Biochemist: The target is bacterial serine acetyltransferase: MNVYKWYKVSRVLYEWKIPFIPGFITYLIRFIFGCYIPFSARIGKRTTLGYGGLGIVIHRRAIIGDNCIINAGVTIGGTSKKNNVPKLGDKVYVGTGAKILGPVSIGNNVVIGANAVVLKDIPDNCMVVGIPAKIVKTDINIDNYL

The starting antibody Fv, numbered sequentially along each chain, is: VH: QVQLQQSDAELVKPGASVKISCKASGYTFTSNIIHWAKQKPEQGLEWIGYIAVSDGEIKYNEKFKGKATLTADKSSSTAYMQLNSLTSEDSAVYFCKRSGKDHWGQGTTLTVSS VL: DIQMTQSPASLSVSVGETVTITCRASENTDLEIAWYQQKQGKSPQLLVYASNKLADGVPSRFSGSGSGTQYSLKINSLQSEDFGSYYCQHLGDTPHTFGGGTRLEIK

The two are predicted to dock like this:
């Protein structure tokens, strides 16, 4: 059973307003898989949590679209005292260890390189790498990376 | 519907400056990259550069550094290209284009005449 | 900078004929090639992206091919609405240079 299915069960129960059980599942996910994938985050269909989610940390209010790949060690988090949190579009590839921090919007069809640190909004159809992340390609064909 | 509306044609004298606008509608302006291109009459297209509206990152074709300055205004959803020290070689149609498959502005004709 | 050499510069052909336009890049562009059609007085319009993928709404008589440094656009069974100018562009490392263009005139 993969970690996304565990998350999805917790999310469905949360949407049905079942108390306590969604939080317990989030706790079990952390204990069993070594990741933080909370029931309150919105994670779209067919999105893959790589390597069983190992080391992934997702903010409890994060929004992640459909058909994404979130690899191991990725952090999708907010910054202190800011109400807005990361929002990822559809078909986003997040490389191993990347950090997406603060109230940033990631467009559709985006590749985020391994260990990149994303602190600003990322437009559609591009590849970003580095610390801090900078655009290295525009107008990419995302199907080459998913 | 995505639309890029460029400013009207300009007739200017040599040595002047001009600022061409490209107003975006029908999508989130900050989610895209705006490219600029030049086309002289009966000649090919030249890529000028791009601006990533989200963080202000700009790349120029080296040929146009010093000639063109790219900016964007998030509040009005408008990208701008300023052309300085105009000569007759700058007479052309200028296009803006959204990054992605098929969204071009209608073009802005610049005529530099003495 | 990657240079794009497009040929031929112009063609006069009849409706129903098959046309091939080529672009040669000075360096490998890794299939990041776009082809555009431009009618006189209009903006360019995308025909092909990623060297061989048709843009939405483009008739199947258009096709792209190529790899490495050599790319082509083929138009089968030419129609009267296909006349105009055609450009290739690479979308690899900046600058994203265009080919010199091909003016397609229909006899």
């Amino acid at each position: 059973m993969n970690v996304y299915k565990w998350y999805k069960v917790s999310r469905v129960l949360y949407e049905w307003k079942i108390p306590f059980i969604p939080g317990f599942i989030t706790y079990l996910i952390r204990f069993i898989f070594g990741c933080y994938i909370p029931f309150s985050a919105r994670i779209g269909k067919r999105t893959t949590l790589g390597y069983g989610g190992l080391g992934i940390v997702i903010h409890r209010r994060a929004i992640i679209g459909d058909n994404c790949i979130i690899n191991a060690g990725v952090t999708i988090g907010g910054t202190s005292k800011k109400n807005n949190v990361p929002k990822l579009g559809d078909k986003v590839y997040v490389g191993t260890g990347a950090k997406i921090l603060g109230p940033v919007s990631i467009g559709n069809n985006v590749v985020i390189g391994a260990n990149a640190v994303v602190l600003k909004d990322i437009p559609d159809n591009c590849m970003v790498v580095g610390i801090p992340a900078k655009i290295v390609k525009t107008d990419i064909n995302i199907d080459n990376y998913l | 519907q995505v639309q890029l509306q460029q400013s009207d044609a300009e007739l200017v004298k040599p040595g002047a400056s001009v600022k061409i606008s490209c107003k975006a509608s029908g999508y989130t302006f900050t989610s895209n990259i705006i490219h600029w291109a030049k086309q002289k009459p009966e000649q090919g297209l030249e890529w000028i550069g791009y601006i990533a509206v989200s963080d202000g990152e700009i790349k120029y074709n080296e040929k146009f550094k010093g000639k063109a300055t790219l900016t964007a205004d998030k509040s009005s959803s408008t990208a701008y290209m300023q052309l300085n020290s105009l000569t007759s070689e700058d007479s052309a149609v200028y296009f803006c284009k959204r990054s992605g498959k098929d969204h071009w502005g209608q073009g802005t004709t610049l005529t530099v005449s003495s | 900078d990657i240079q794009m050499t497009q040929s031929p510069a112009s063609l006069s052909v009849s409706v129903g004929e098959t046309v091939t336009i080529t672009c040669r890049a000075s360096e490998n562009t890794d299939l990041e090639i776009a082809w555009y059609q431009q009618k006189q007085g209009k903006s360019p319009q995308l025909l092909v992206y990623a060297s061989n993928k048709l843009a939405d709404g483009v008739p199947s008589r258009f096709s792209g091919s190529g790899s490495g440094t050599q790319y082509s656009l083929k138009i089968n069974s030419l129609q009267s609405e296909d006349f105009g100018s055609y450009y290739c562009q690479h979308l690899g490392d900046t600058p994203h240079t265009f080919g010199g263009g091909t003016r397609l005139e229909i006899k």

Structural biologist: Every structure and outcome here is a computed view of the interface, not a laboratory measurement.

Biochemist: The first round is heavy-chain I33V, in CDR-H1, where isoleucine rests against target P123 and T138. Is it likely to hurt the interaction?

Structural biologist: Yes, the prediction is far worse, with no reliable placement of the antibody. Valine is one carbon shorter and may underfill this spot. The starting design remains our template, the best so far.

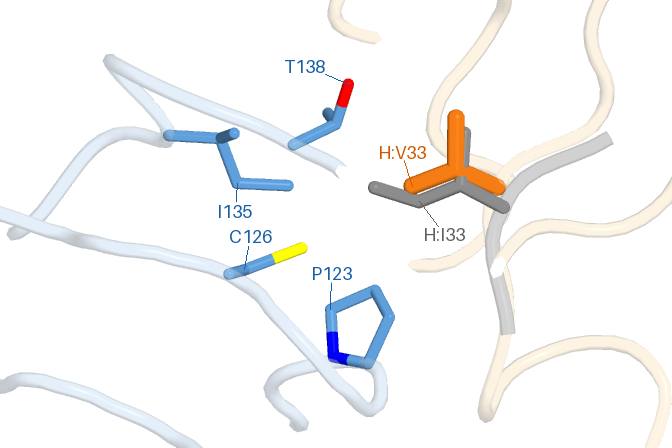
Heavy-chain I33V, with the old side chain gray, the new one orange, and target P123, C126, I135 and T138 blue. Here and below, any dashes link polar atoms that lie close in one sampled model; the discussion ignores those that don't recur across predictions.

Biochemist: Heavy-chain E57, in CDR-H2, lies against target I135. Does E57P lose or gain affinity?

Structural biologist: Predicted affinity hardly moves, so the template stays. Proline also touches I135, suggesting that this contact needs no charge.

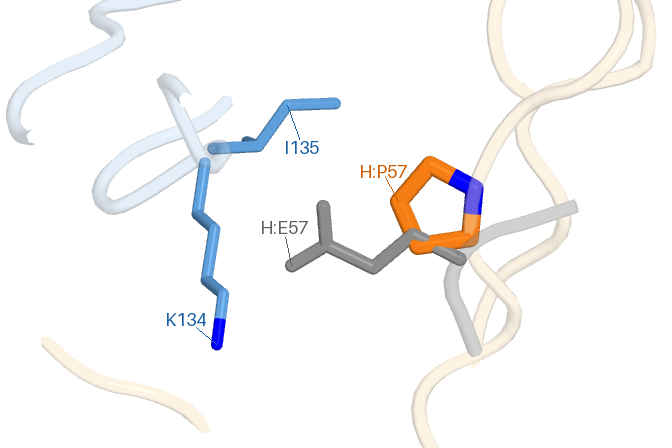
Heavy-chain E57P beside target K134 and I135.

Biochemist: Heavy-chain S31, in CDR-H1, hydrogen bonds to target D124, backbone to backbone. Would S31R hold on more firmly?

Structural biologist: Yes, in the prediction, and it becomes the template. Arginine keeps the backbone bond, packs against D124 and forms a salt bridge with it, while heavy-chain Y27 gains a hydrogen bond to the same aspartate. Pairing opposite charges probably explains the improvement.

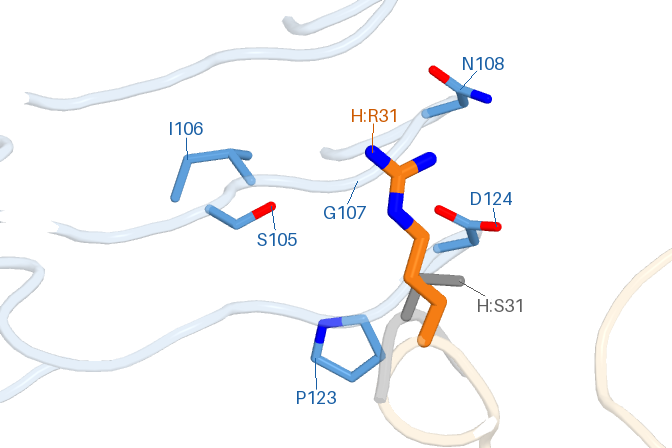
Heavy-chain S31R with target N108, P123 and D124.

Biochemist: Heavy-chain S99, in CDR-H3, hydrogen bonds to target D139. Should I prioritize S99G?

Structural biologist: There is no particular reason to: predicted binding is similar, and serine stays. Glycine only grazes D139. Heavy-chain K97 loses its salt bridge to D139 and heavy-chain Y27 its bond to target D124, while heavy-chain D55 meets target K120. The contacts don't explain why those losses cost so little.

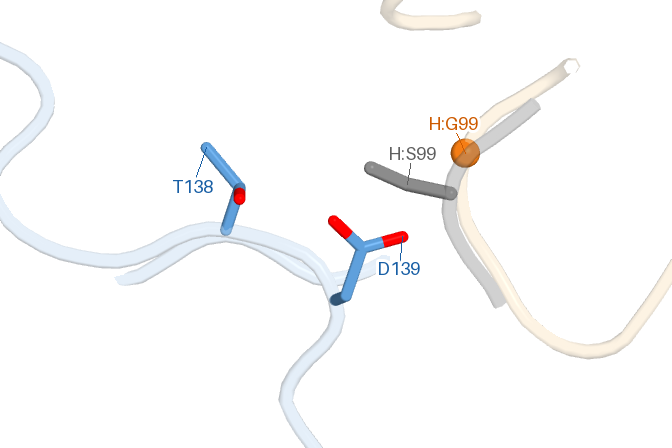
Heavy-chain S99G near target T138 and D139.

Biochemist: Heavy-chain Y50, in CDR-H2, leans on target T138. Is Y50K a gain or a loss?

Structural biologist: A large predicted loss, so tyrosine stays. No dependable binding arrangement emerges. A flexible, charged lysine presumably cannot replace the ring's broad packing surface.

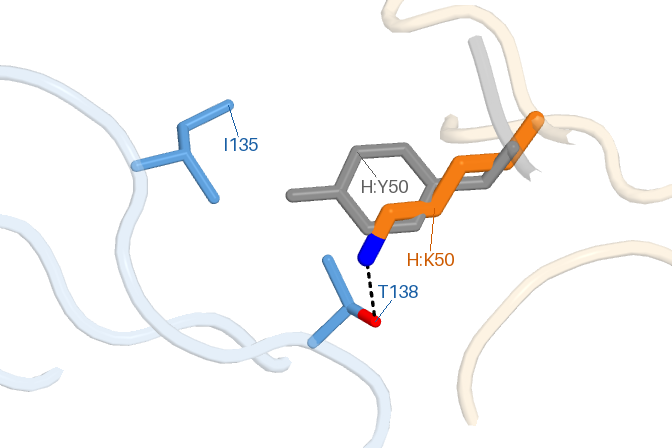
Heavy-chain Y50K with target I135 and T138.

Biochemist: Light-chain E32, in CDR-L1, forms a salt bridge with target K137. Would E32D hurt?

Structural biologist: No, the modelled interaction is about as good, and the template is unchanged. The shorter acid keeps the bridge, which may be enough. Heavy-chain I33, H35 and D55 add packing against target C126, T138 and K120 respectively, without evident benefit.

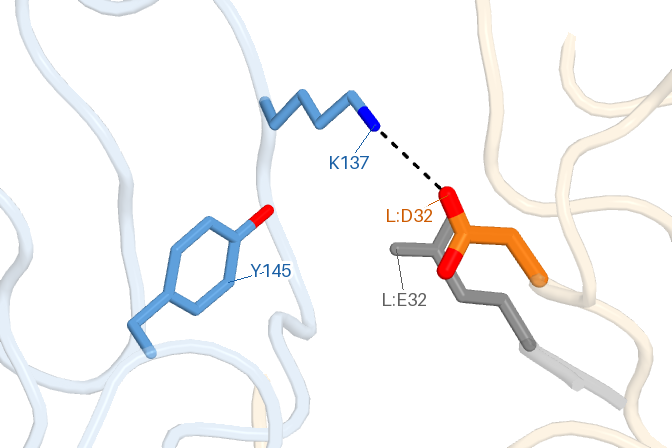
Light-chain E32D beside target K137 and Y145.

Biochemist: Back at heavy-chain I33, against target P123 and T138, does I33D lose or gain affinity?

Structural biologist: It is predicted to lose a great deal and is dropped. The antibody's position becomes uncertain. Burying a charge against proline is probably costly.

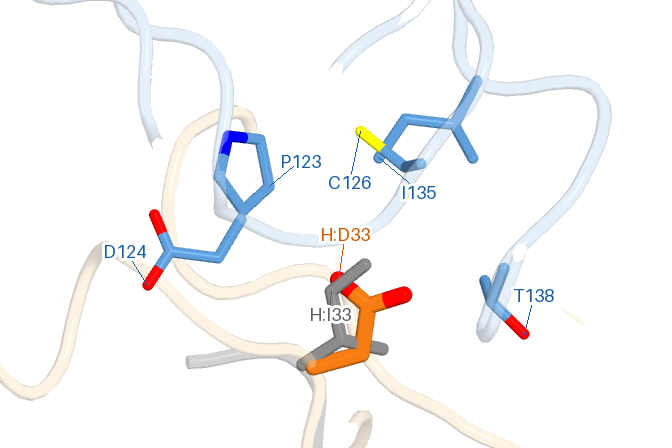
Heavy-chain I33D laid onto the earlier design's pose, with target P123, D124 and T138.

Biochemist: Would the opposite charge at that packing site, heavy-chain I33K, grip more firmly?

Structural biologist: No, far less firmly by prediction, so isoleucine stays. Again there is no trustworthy complex. Both charges fare badly, suggesting that this patch needs a nonpolar partner.

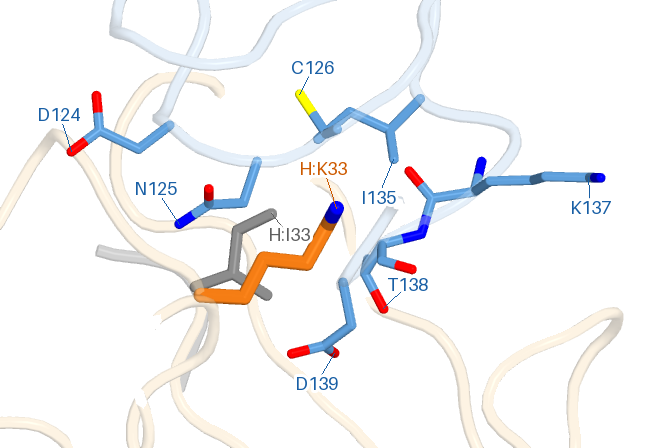
Heavy-chain I33K laid onto the earlier design's pose, with target D124, C126, T138 and D139.

Biochemist: Heavy-chain Y27, in CDR-H1, hydrogen bonds to target D124 in the template. Does Y27R deserve priority?

Structural biologist: Not especially; expected binding is about the same, and the template stands. Arginine finds no lasting target contact, so the tyrosine's bond seems dispensable.

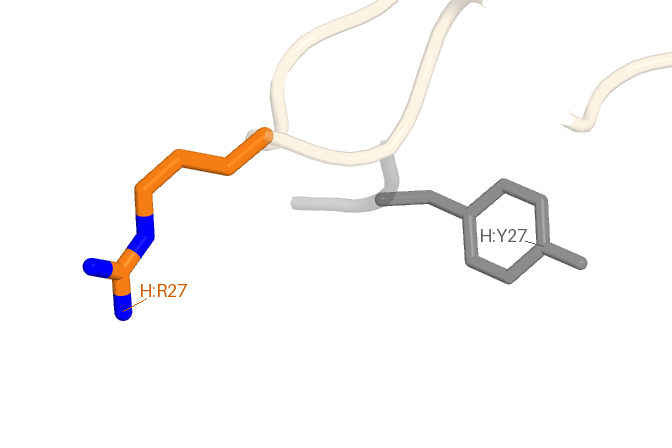
Heavy-chain Y27R, with the old binder laid onto the new pose and no target residue close enough to draw.

Biochemist: This round repeats heavy-chain I33V, now alongside heavy-chain R31. Is shortening the side chain that meets target P123 and T138 a gain or a loss here?

Structural biologist: A predicted loss, and it is not kept. Valine still reaches both residues, but hydrogen bonds disappear from heavy-chain Y27 to target D124 and from heavy-chain S99 to target D139. The setback is milder than before, perhaps because R31 helps anchor the complex.

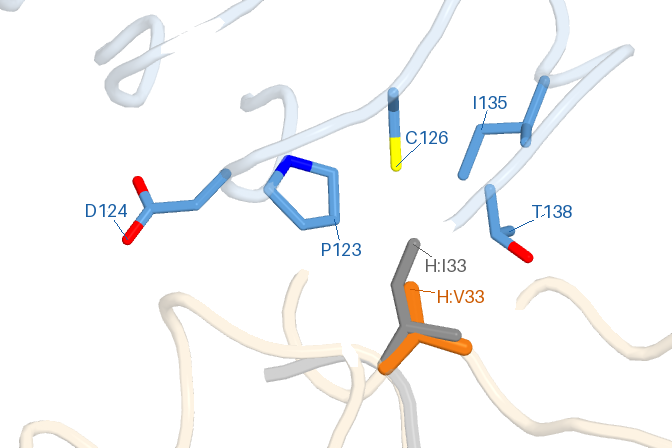
Heavy-chain I33V among target P123, D124, C126, I135 and T138.

Biochemist: Heavy-chain I33Y and E57F come together, where isoleucine contacts target P123 and T138 and glutamate contacts target I135. Is the pair likely to hurt?

Structural biologist: Yes, severely in the prediction, and neither mutation carries forward. No convincing docking remains. Tyrosine might crowd the site, but the effects of the two mutations cannot be separated.

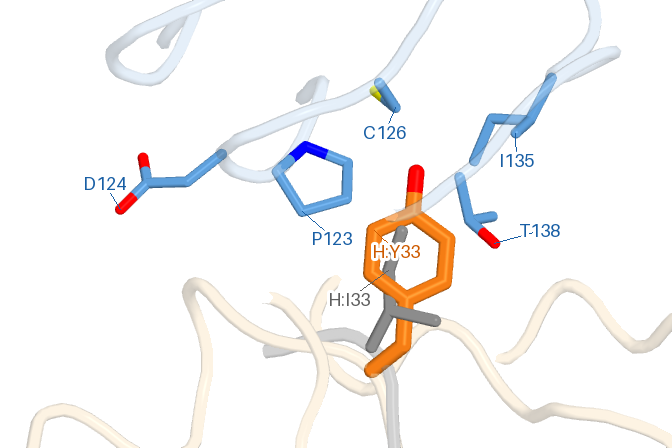
Heavy-chain I33Y with target P123, C126, I135 and T138.

Biochemist: Does heavy-chain I33F alone, at that same contact with target P123 and T138, lose or gain affinity?

Structural biologist: It loses predicted affinity, leaving the template as it is. The ring keeps those contacts and adds target C126 and I135. However, heavy-chain K97 and S99 lose their polar links to target D139, and heavy-chain Y27 its bond to target D124. The extra bulk may push neighboring partners apart.

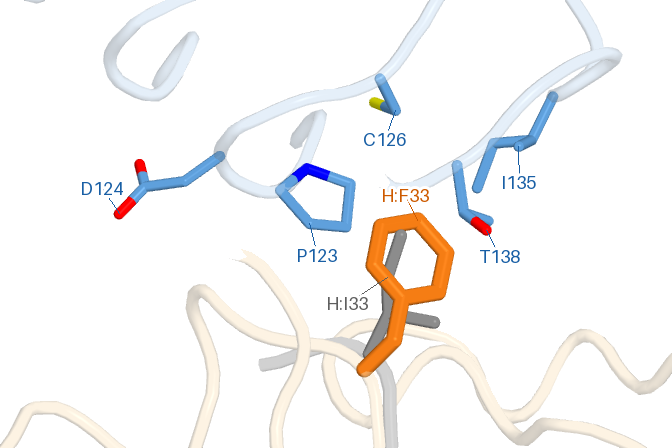
Heavy-chain I33F amid target P123, C126, I135 and T138.

Biochemist: Heavy-chain D55, in CDR-H2, only brushes target K120. Would D55N hold more tightly?

Structural biologist: Yes, it is predicted to, and it joins the template. Asparagine packs against K120 and hydrogen bonds to the backbone of target D121. Its amide can donate a hydrogen bond, unlike aspartate's carboxylate, and removing a negative charge near D121 probably helps.

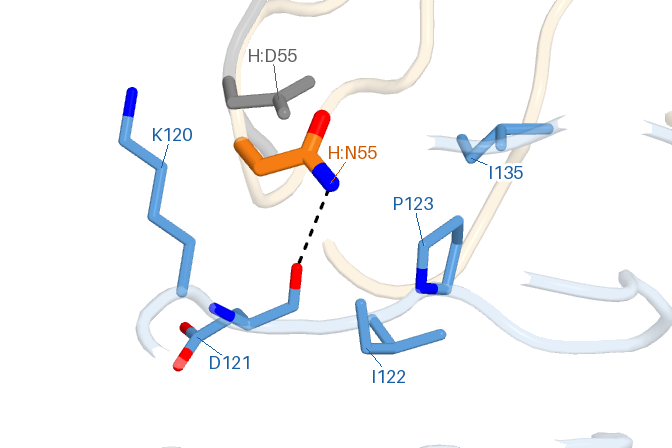
Heavy-chain D55N near target K120 and D121.

Biochemist: With heavy-chain N55 now engaging target K120 and D121, should I prioritize N55A?

Structural biologist: No, computed binding falls, so asparagine stays. Alanine merely skims target K120, D121, P123 and I135. The missing hydrogen bond and packing likely account for the drop.

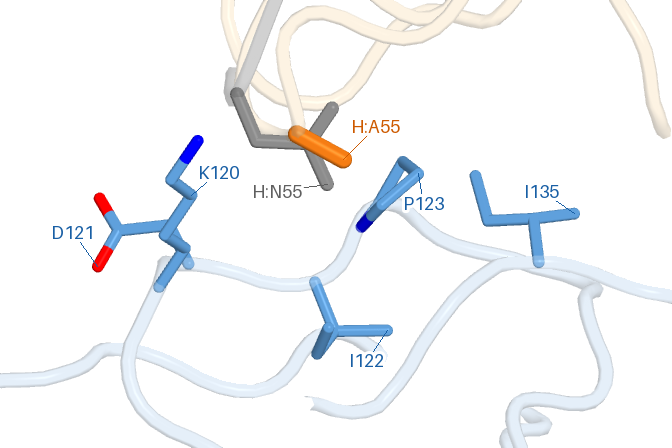
Heavy-chain N55A with target K120, D121, P123 and I135.

Biochemist: Next, heavy-chain S54P in CDR-H2 comes with light-chain T94F in CDR-L3. The serine lightly touches target D121, I122 and P123, and the threonine has no consistent contact. Gain or loss?

Structural biologist: A predicted gain, and both enter the template. Proline settles against those same residues, and phenylalanine covers target K137 and T138. Light-chain K53 gains a salt bridge to target D143, while light-chain E32 stops packing against K137. Filling loosely contacted areas plausibly helps, though neither mutation can be credited alone.

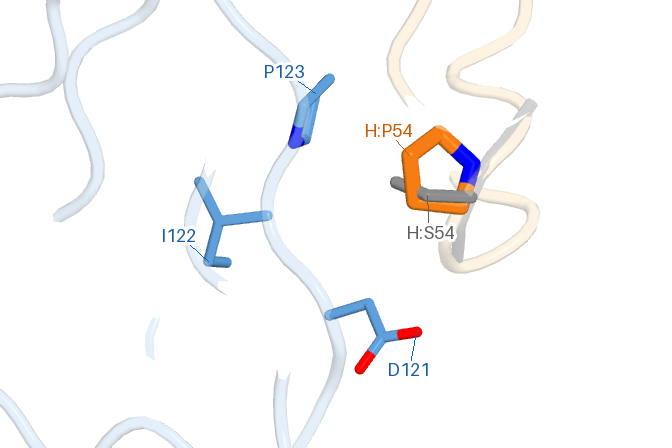
Heavy-chain S54P beside target D121, I122 and P123.

Biochemist: Heavy-chain S99 now hydrogen bonds to both the backbone and side chain of target D139. Is S99E likely to hurt?

Structural biologist: Yes, modelled binding weakens, and serine stays. Glutamate keeps the backbone bond and packs against target T138 and D139, but puts its negative charge beside that aspartate. Heavy-chain H35 loses its bond to D139, and light-chain K53 its bridge to target D143. Since glycine is tolerated in an earlier template, repulsion or crowding seems a likelier cause than losing serine.

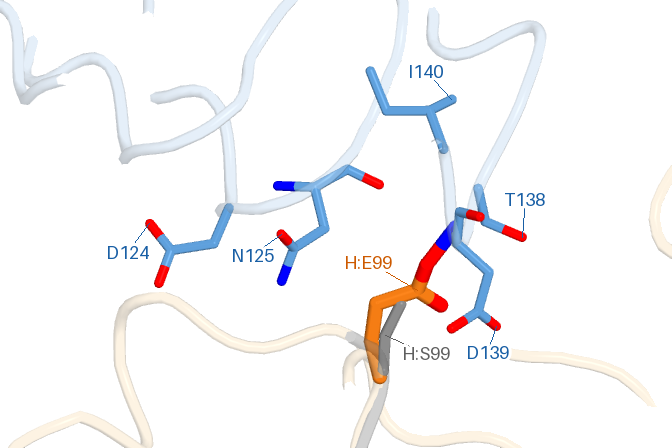
Heavy-chain S99E near target T138, D139 and I140.

Biochemist: Heavy-chain N55 rests on target K120 and bonds to the backbone of target D121. Does N55E lose or gain affinity?

Structural biologist: It is expected to lose affinity and is set aside. Glutamate keeps both contacts and packs against D121, bringing like charges together. Heavy-chain H35 gains packing with target T138, but heavy-chain E57 leaves target K134 and light-chain K53 loses target D143. Repulsion would fit both acids doing worse than asparagine here.

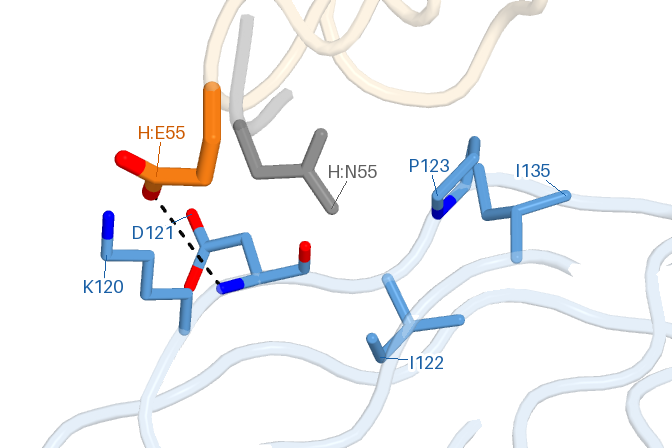
Heavy-chain N55E beside target K120 and D121.

Biochemist: Which design is best overall?

Structural biologist: The one carrying heavy-chain S31R, S54P and D55N with light-chain T94F, predicted to bind far better than the start: VH: QVQLQQSDAELVKPGASVKISCKASGYTFTRNIIHWAKQKPEQGLEWIGYIAVPNGEIKYNEKFKGKATLTADKSSSTAYMQLNSLTSEDSAVYFCKRSGKDHWGQGTTLTVSS VL: DIQMTQSPASLSVSVGETVTITCRASENTDLEIAWYQQKQGKSPQLLVYASNKLADGVPSRFSGSGSGTQYSLKINSLQSEDFGSYYCQHLGDFPHTFGGGTRLEIK

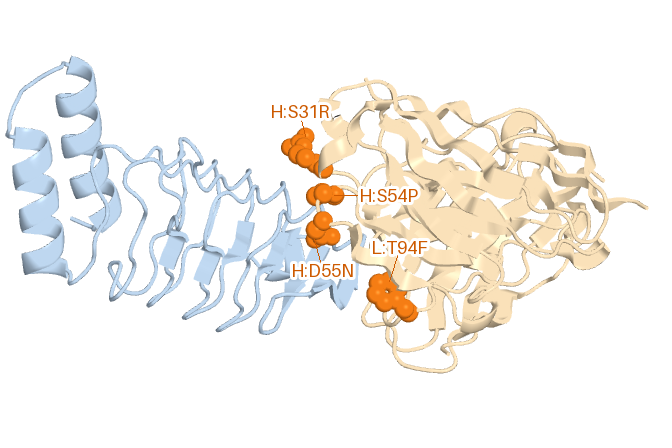
The whole final complex, with the target pale blue, the binder pale orange and side chains that differ from the start as orange spheres.

Biochemist: What does this target want from a binder?

Structural biologist: The predictions favor a closely fitted core, with heavy-chain I33 against target P123 and T138, and heavy-chain Y50 against T138. Isoleucine beats the smaller, aromatic and charged replacements tried, and tyrosine far outdoes lysine.

Around that core, they favor positive charges and hydrogen bond donors facing the target's aspartates: heavy-chain R31 at D124, heavy-chain N55 at the backbone of D121, heavy-chain H35, K97 and S99 around D139, and light-chain K53 at D143. Heavy-chain P54 and light-chain F94, favored as a pair, add nonpolar packing.

Heavy-chain positions 27 and 57 and light-chain position 32 tolerate the single mutations tried. The predictions argue for keeping heavy-chain position 99 small, avoiding acids there and at heavy-chain position 55, and avoiding core bulk that adds packing at the expense of the surrounding polar contacts.